# Shaping a minibinder against Cystatin F

The target is Cystatin F: MRPAGALLAFCCLVSSTSSGPSPDFCSQDFNSGVKPGFPKTIKTDDPGVLKAARHSVEKFNNCTNDIFLFKESYISRALVQVVKGLKYMLEVEIGRTTCRKTTHHPLDNCDFQTNPDLKRILSCYTEVWVIPWLRKFEVPIIRCQ

The starting minibinder is: NKELSEEEKKEILKEELERQFEALYEIMIEIVNEEDSDIKFTEKQKKFVKDKLEYLYELYENQ

Modelled complex:
């Protein structure tokens, strides 16, 4: 199912461990050392959760060297916490698409790979920090396996 | 209220902060989701929520 494509994706993920020794995967900065609220469960179909998952996979694509773009495919768990903004903590699966990075296609227009040689799905944990009055988001953590 | 110990004052503040942060969850989620909704917030309303959150965060840091 995944001999050549999985090997390439796996090598790219292993190669992206060049960002692995750096805990600030693509140089993320945040200062949420104090937790004023408690994490609460939020519906995985909440519009903010869906956007946070998209932000995370966009960060993944910008920080890894796969030939094809990945896209969020399934959110299994979502927590939200009030901090200096909202922090989403998501468990999300991302899958390789048929869109090549060089074409810059919008992810909404990208279909998942169905060719077993190219199909690749990763299980990820991600944290996304949204600051609405600055119209800003950050993805300080995305860890995939 | 008279002769409250520092520990009693700290516990009262903690309980009040927890209530105030709990009250902010839904409004913060609605503000973040504004563009996906027919309900919009004015800049004045957003500033009010922002100022409230910053105030609560300062109190939290000082406990």
């Amino acid at each position: 199912m995944r001999p050549a494509g999985a090997l390439l994706a796996f090598c790219c993920l292993v190669s992206s461990t060049s960002s692995g020794p750096s805990p600030d995967f693509c140089s993320q900065d945040f200062n949420s050392g104090v937790k004023p609220g408690f994490p609460k469960t939020i519906k995985t179909d909440d519009p903010g959760v869906l956007k946070a998952a998209r932000h995370s996979v966009e960060k993944f694509n910008n920080c890894t060297n796969d030939i094809f773009l990945f896209k969020e495919s399934y959110i299994s768990r979502a927590l939200v916490q009030v901090v200096k903004g909202l922090k989403y903590m998501l468990e999300v699966e991302i899958g390789r698409t048929t869109c090549r990075k060089t074409t810059h296609h919008p992810l909404d227009n990208c279909d998942f790979q169905t060719n077993p040689d190219l199909k690749r799905i990763l299980s990820c944990y991600t944290e996304v920090w949204v600051i609405p009055w600055l119209r800003k988001f950050e993805v300080p953590i995305i860890r995939c396996q | 209220n008279k002769e409250l110990s520092e520990e009693e004052k700290k516990e009262i503040l903690k309980e009040e902060l927890e209530r105030q942060f709990e009250a902010l969850y839904e409004i913060m989620i609605e503000i973040v989701n504004e563009e996906d909704s027919d309900i919009k917030f004015t800049e004045k309303q957003k500033k009010f929520v922002k100022d409230k959150l910053e105030y609560l965060y300062e109190l939290y840091e000082n406990q």

All structures here are computed, and each outcome is a prediction from the modelled interface rather than a measurement.

## Along the first helix

M28Y/I29L yields a binder predicted to grip the target far less firmly than the starting design, our first baseline. On the binder's first helix, M28 nestles against target G85, L86, P132 and W133, while I29 meets target I42. The variant has no reliable placement, so its contacts are unknown, but a rigid ring may not fit where flexible methionine does.

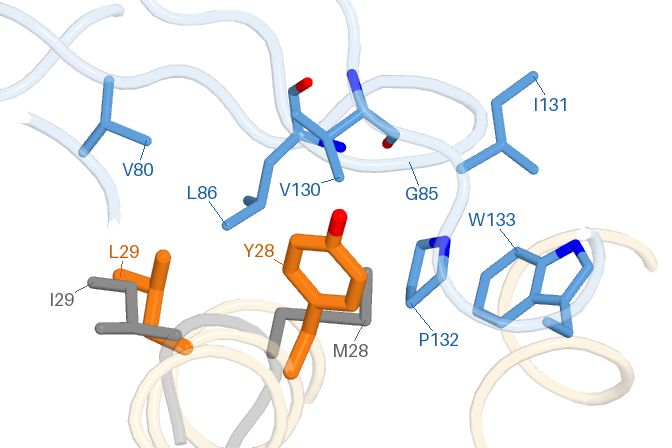
M28Y/I29L overlaid on the baseline pose near target L86, P132 and W133, with old side chains gray, new ones orange and target residues blue. Each close-up shows one of several predicted models, with close polar atoms joined by dashes; the text follows the consensus of the predictions, so the two can differ.

F21L/D36L is predicted to be strongly affinity-reducing. Binder F21 covers target P36 and V82, and D36, in the loop after the first helix, forms a salt bridge with target K51. The variant finds no clear binding position, perhaps for want of the ring, the charge or both.

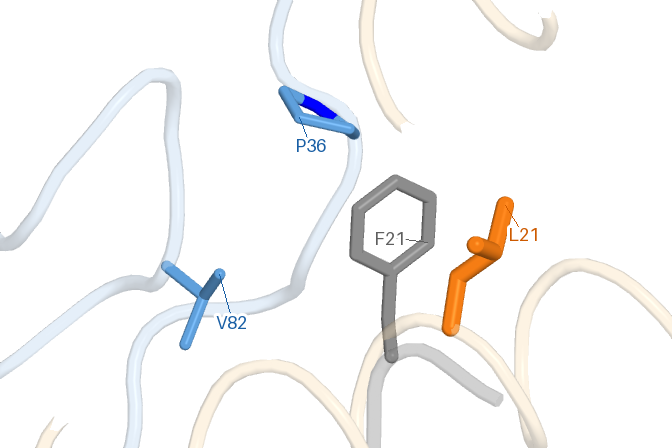
F21L overlaid on the baseline pose beside target P36 and V82.

With F21I/Y25K, predicted binding goes down sharply. Binder Y25 lies against target K40, V80, Q81 and V82 and hydrogen-bonds to the backbone of F38. Two neighboring aromatic rings disappear at once, and without a trustworthy model of the complex, neither loss can be singled out.

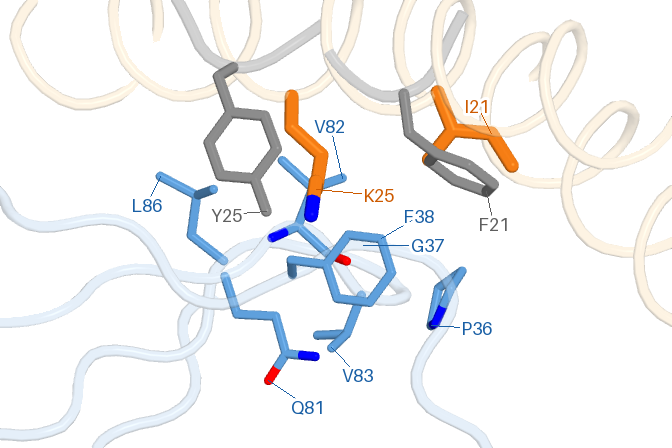
F21I/Y25K superimposed on the baseline near target P36, F38 and V82.

The V32P/L53E pair severely compromises predicted affinity. Binder V32 touches target L86 and P132, while L53, on the second helix, rests on target K84 and W133. No dependable complex emerges. Proline probably distorts the first helix, and glutamate may put charge where a nonpolar surface fits better.

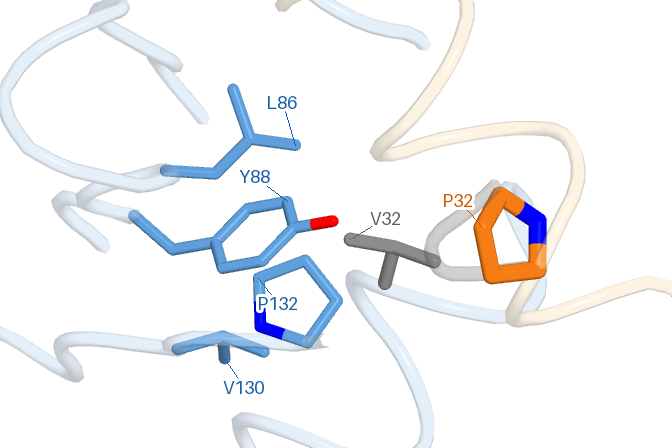
V32P placed on the baseline pose among target L86, Y88, V130 and P132.

Introduce F21Y/N33H and you get a steep decline in modelled binding. Binder N33 hydrogen-bonds to target D46 and the backbone of G48, a geometry histidine may not reproduce. Tyrosine, meanwhile, adds a hydroxyl to a ring with nonpolar partners. Both explanations are tentative, since the variant's position is unresolved.

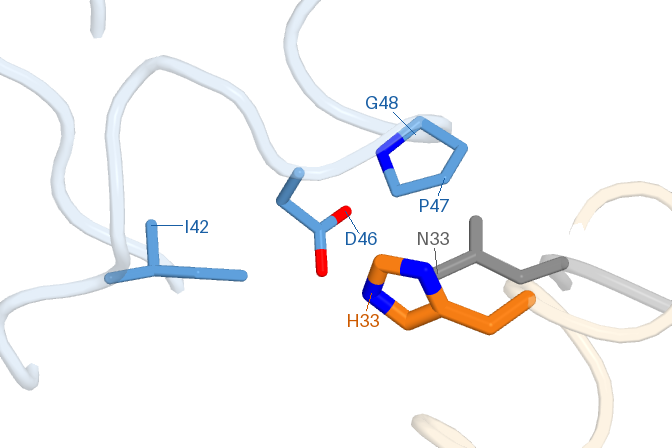
N33H overlaid on the baseline pose next to target D46, P47 and G48.

With E18D/E22D, the complex is expected to form far less readily. On the binder's first helix, E18 only grazes target F38, but E22 makes a salt bridge with target K40. Aspartate keeps the charge, so shorter reach or its poorer fit in helices may explain why the variant cannot be placed reliably.

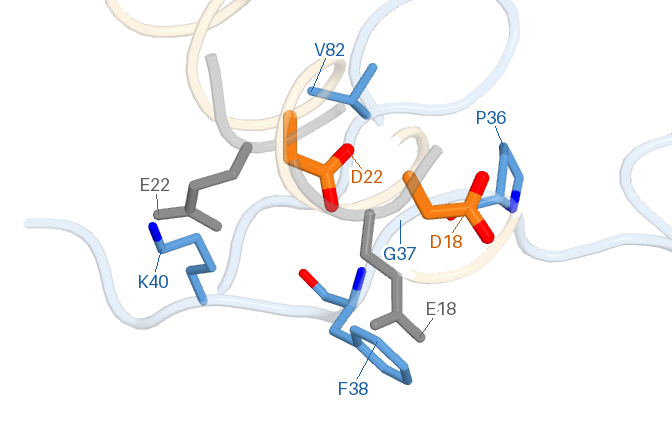
E18D/E22D superimposed on the baseline near target F38 and K40.

## Around target P132 and W133

M28W/I31W gives a binder with a much weaker predicted grip than the baseline. Binder M28 and I31 both lean on target P132 from adjacent helical turns. Two tryptophans could crowd that spot, though there is no convincing pose to confirm it.

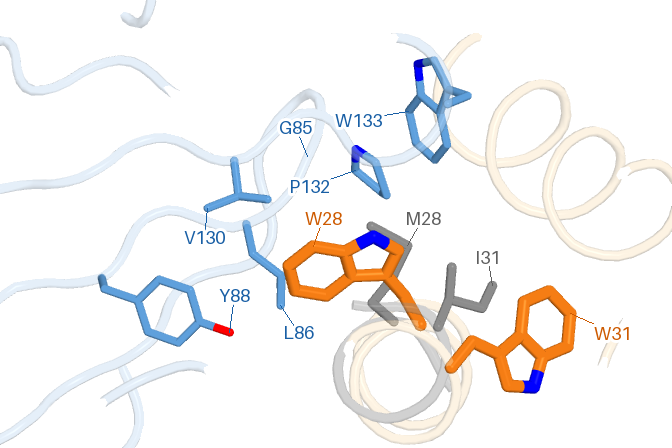
M28W/I31W placed on the baseline pose against target L86, P132 and W133.

The prediction for N33H/K50V is a large loss of affinity. Binder N33's hydrogen bonds are again at stake, and on the second helix, valine replaces the long K50 side chain lying against target W133. The new contacts are uncertain. Two poor results with N33H cast suspicion on it, although it never appears alone.

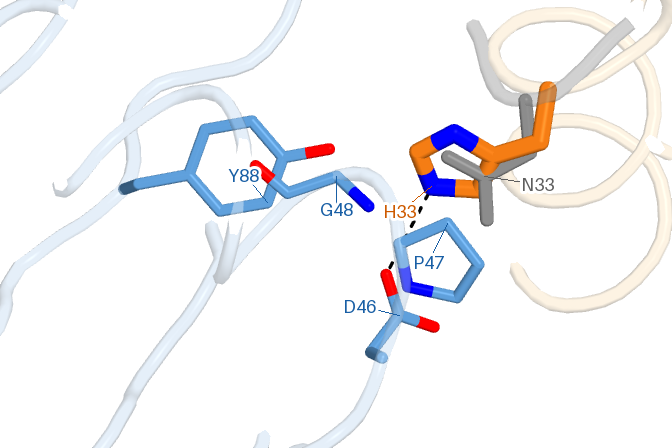
N33H in close-up with target D46, P47, G48 and Y88.

With Y25K/I31M, predicted binding goes up sharply, and this variant becomes the baseline. Binder K25 retains only target V82 from tyrosine's partners, while M31 keeps target P132 and also reaches W133. Nearby, binder M28 trades target W133 for V82, and binder K46 picks up W133. Binder V32 leaves target L86, but its backbone gains a hydrogen bond to target K51.

Flexible methionine may improve the fit around target W133, though neither change is isolated. Y25K is evidently tolerated here, which makes F21I the likelier culprit in their earlier pairing.

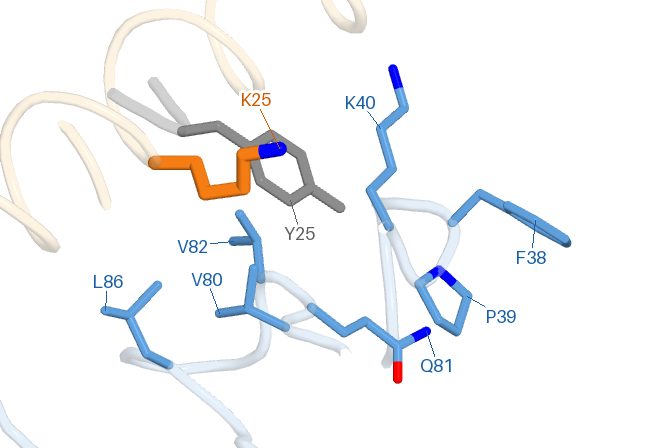
Y25K in close-up with target F38, K40, V80, Q81 and V82.

The M28W/Y57W combination badly compromises predicted affinity relative to this new baseline. On the binder's second helix, Y57 contacts target V34, P36, V83 and K84, hydrogen-bonding to the backbones of V83 and K84. The variant has no well-defined pose. Extra bulk at either site could be responsible, echoing the earlier rings at binder position 28.

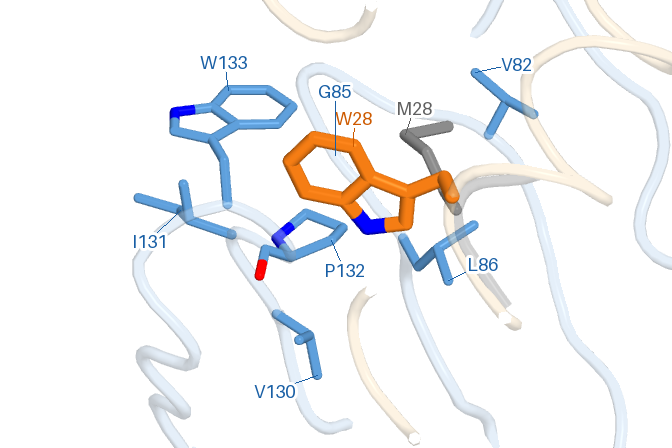
M28W overlaid on the baseline pose near target V82, G85, L86 and P132.

Make the changes M28V/E35I and computed binding falls steeply. Valine may be too short to span binder M28's patch, while isoleucine cannot keep the salt bridge that binder loop residue E35 makes with target R135 in this baseline. With no credible pose, the two effects cannot be separated.

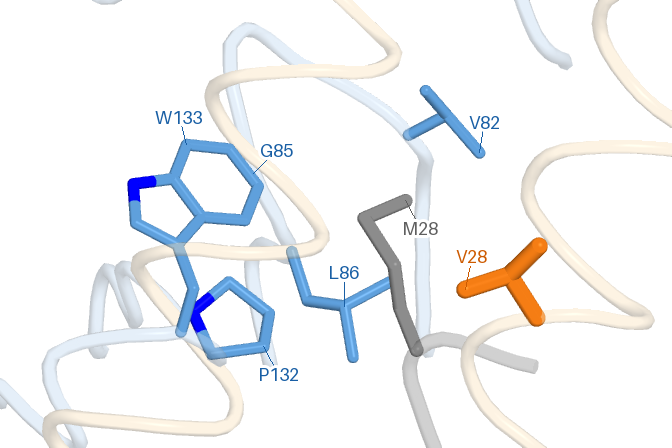
M28V superimposed on the baseline among target V82, L86 and P132.

## The charged rim and the second helix

After E22W/K50V, the complex is predicted to form much less readily. Binder E22 gives up the charge that pairs with target K40, and K50 is again shortened beside target W133. The variant cannot be positioned with confidence, but the result fits a role for long side chains that supply a salt bridge or cover a ring.

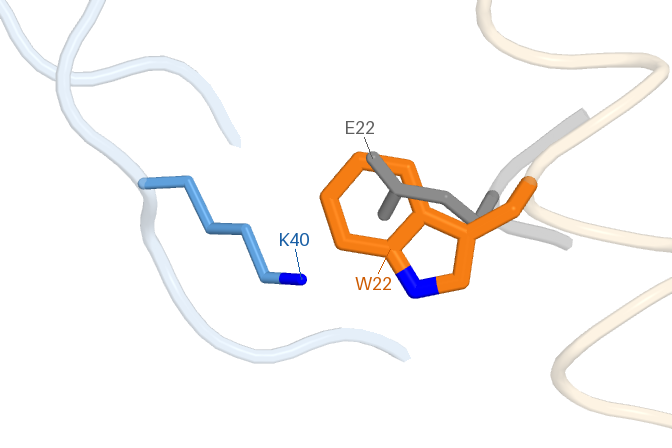
E22W placed on the baseline pose beside target K40.

E34L/E61D produces a binder expected to hold the target less firmly. Binder E34, in the loop, just brushes target R135, and E61, on the second helix, skims target V34. Neither replacement keeps a consistent contact. Elsewhere, binder I29 gains target L86, but binder D36 leaves target P47 and binder Y57 loses its hydrogen bond to target K84, so the cost may be indirect.

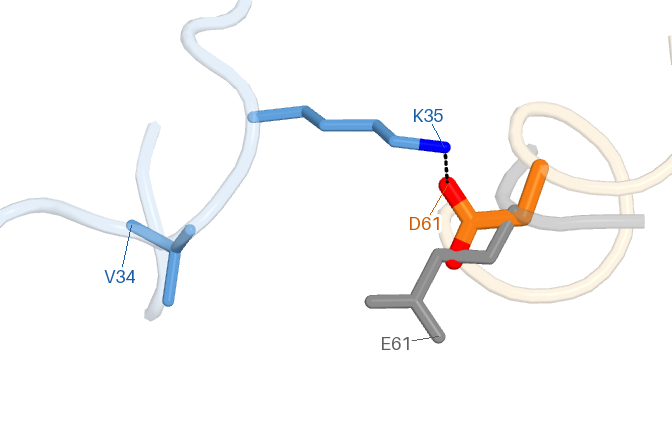
E61D in close-up with target V34 and K35.

K2S/Y57M is predicted to be affinity-enhancing, and both changes join the baseline. Binder position 2 has no lasting target contact before or after. M57 still touches target V34, P36, V83 and K84, without tyrosine's hydrogen bonds, so those bonds appear dispensable. Methionine may settle more comfortably here, but the contacts do not explain the gain, and K2S could contribute.

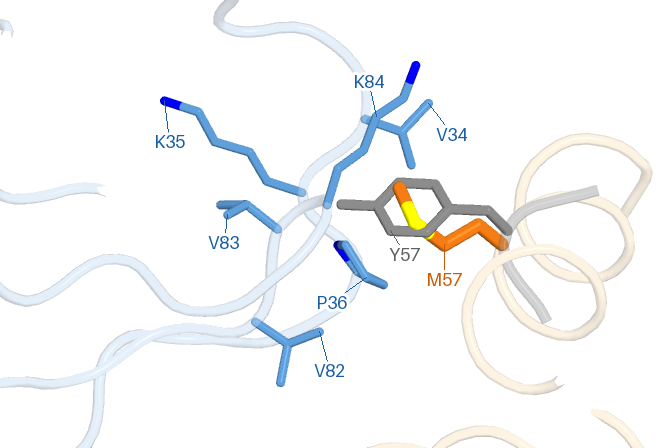
Y57M in close-up with target V34, P36, V83 and K84.

## Facing target K51

With E35G/D36R, modelled binding goes down. In the current baseline, both of these binder loop residues form salt bridges with target K51. G35 now scarcely reaches that lysine, and R36 keeps only the contact with target P47. Replacing two acids with a glycine and a positive charge probably costs electrostatic attraction.

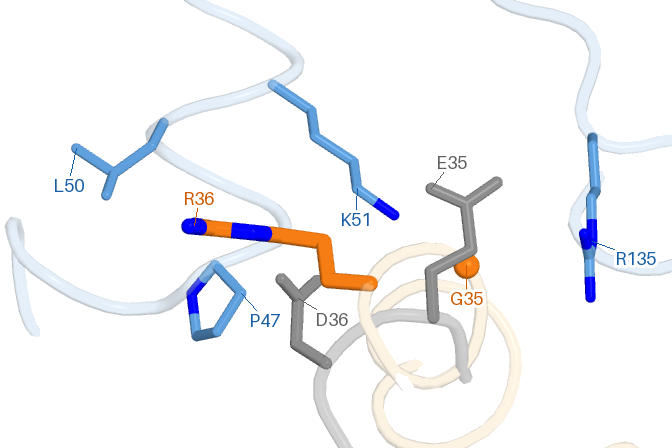
E35G/D36R in close-up with target P47, K51 and R135.

The I29L/V32F pair greatly reduces predicted affinity. Binder L29 meets target L86, which isoleucine only grazed, and F32 leaves target P132 for G48, K51, Y88 and V130. However, binder N33 loses its hydrogen bond to target D46, and binder D36 slips off target P47. The larger ring may win its contacts by displacing useful neighbors.

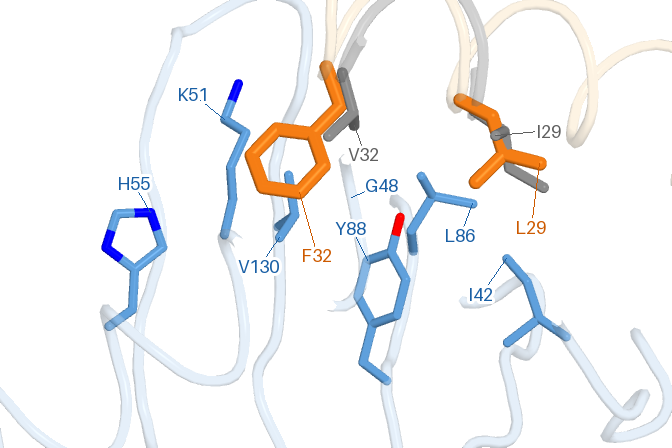
I29L/V32F in close-up with target G48, K51, L86, Y88 and V130.

## The whole interface

The best design carries K2S/Y25K/I31M/Y57M and is predicted to bind far better than the start: NSELSEEEKKEILKEELERQFEALKEIMIEMVNEEDSDIKFTEKQKKFVKDKLEYLMELYENQ

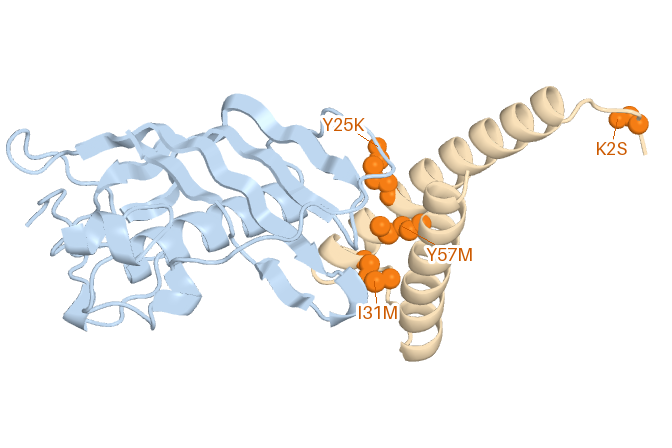
The final complex, with the target pale blue, the binder pale orange and the changed side chains as orange spheres.

The predictions favor a nonpolar binder face with closely matched side chains: phenylalanine at 21 over target P36 and V82, methionines at 28 and 31 around target P132, and a compact valine at 32. On the second helix, they favor keeping K50 and L53 against target W133, with flexible M57 between target P36 and K84. Binder position 25 need not be aromatic, at least alongside M31.

At the rim, they favor binder E22 opposite target K40, N33 hydrogen-bonding to target D46 and G48, and acids at 35 and 36 facing target K51. Because every variant pairs two changes, these single-position preferences remain inferences. The predictions disfavor replacing binder F21, putting rings at 28 or 32, placing proline in the first helix, and shortening or removing the acids that meet the target's lysines.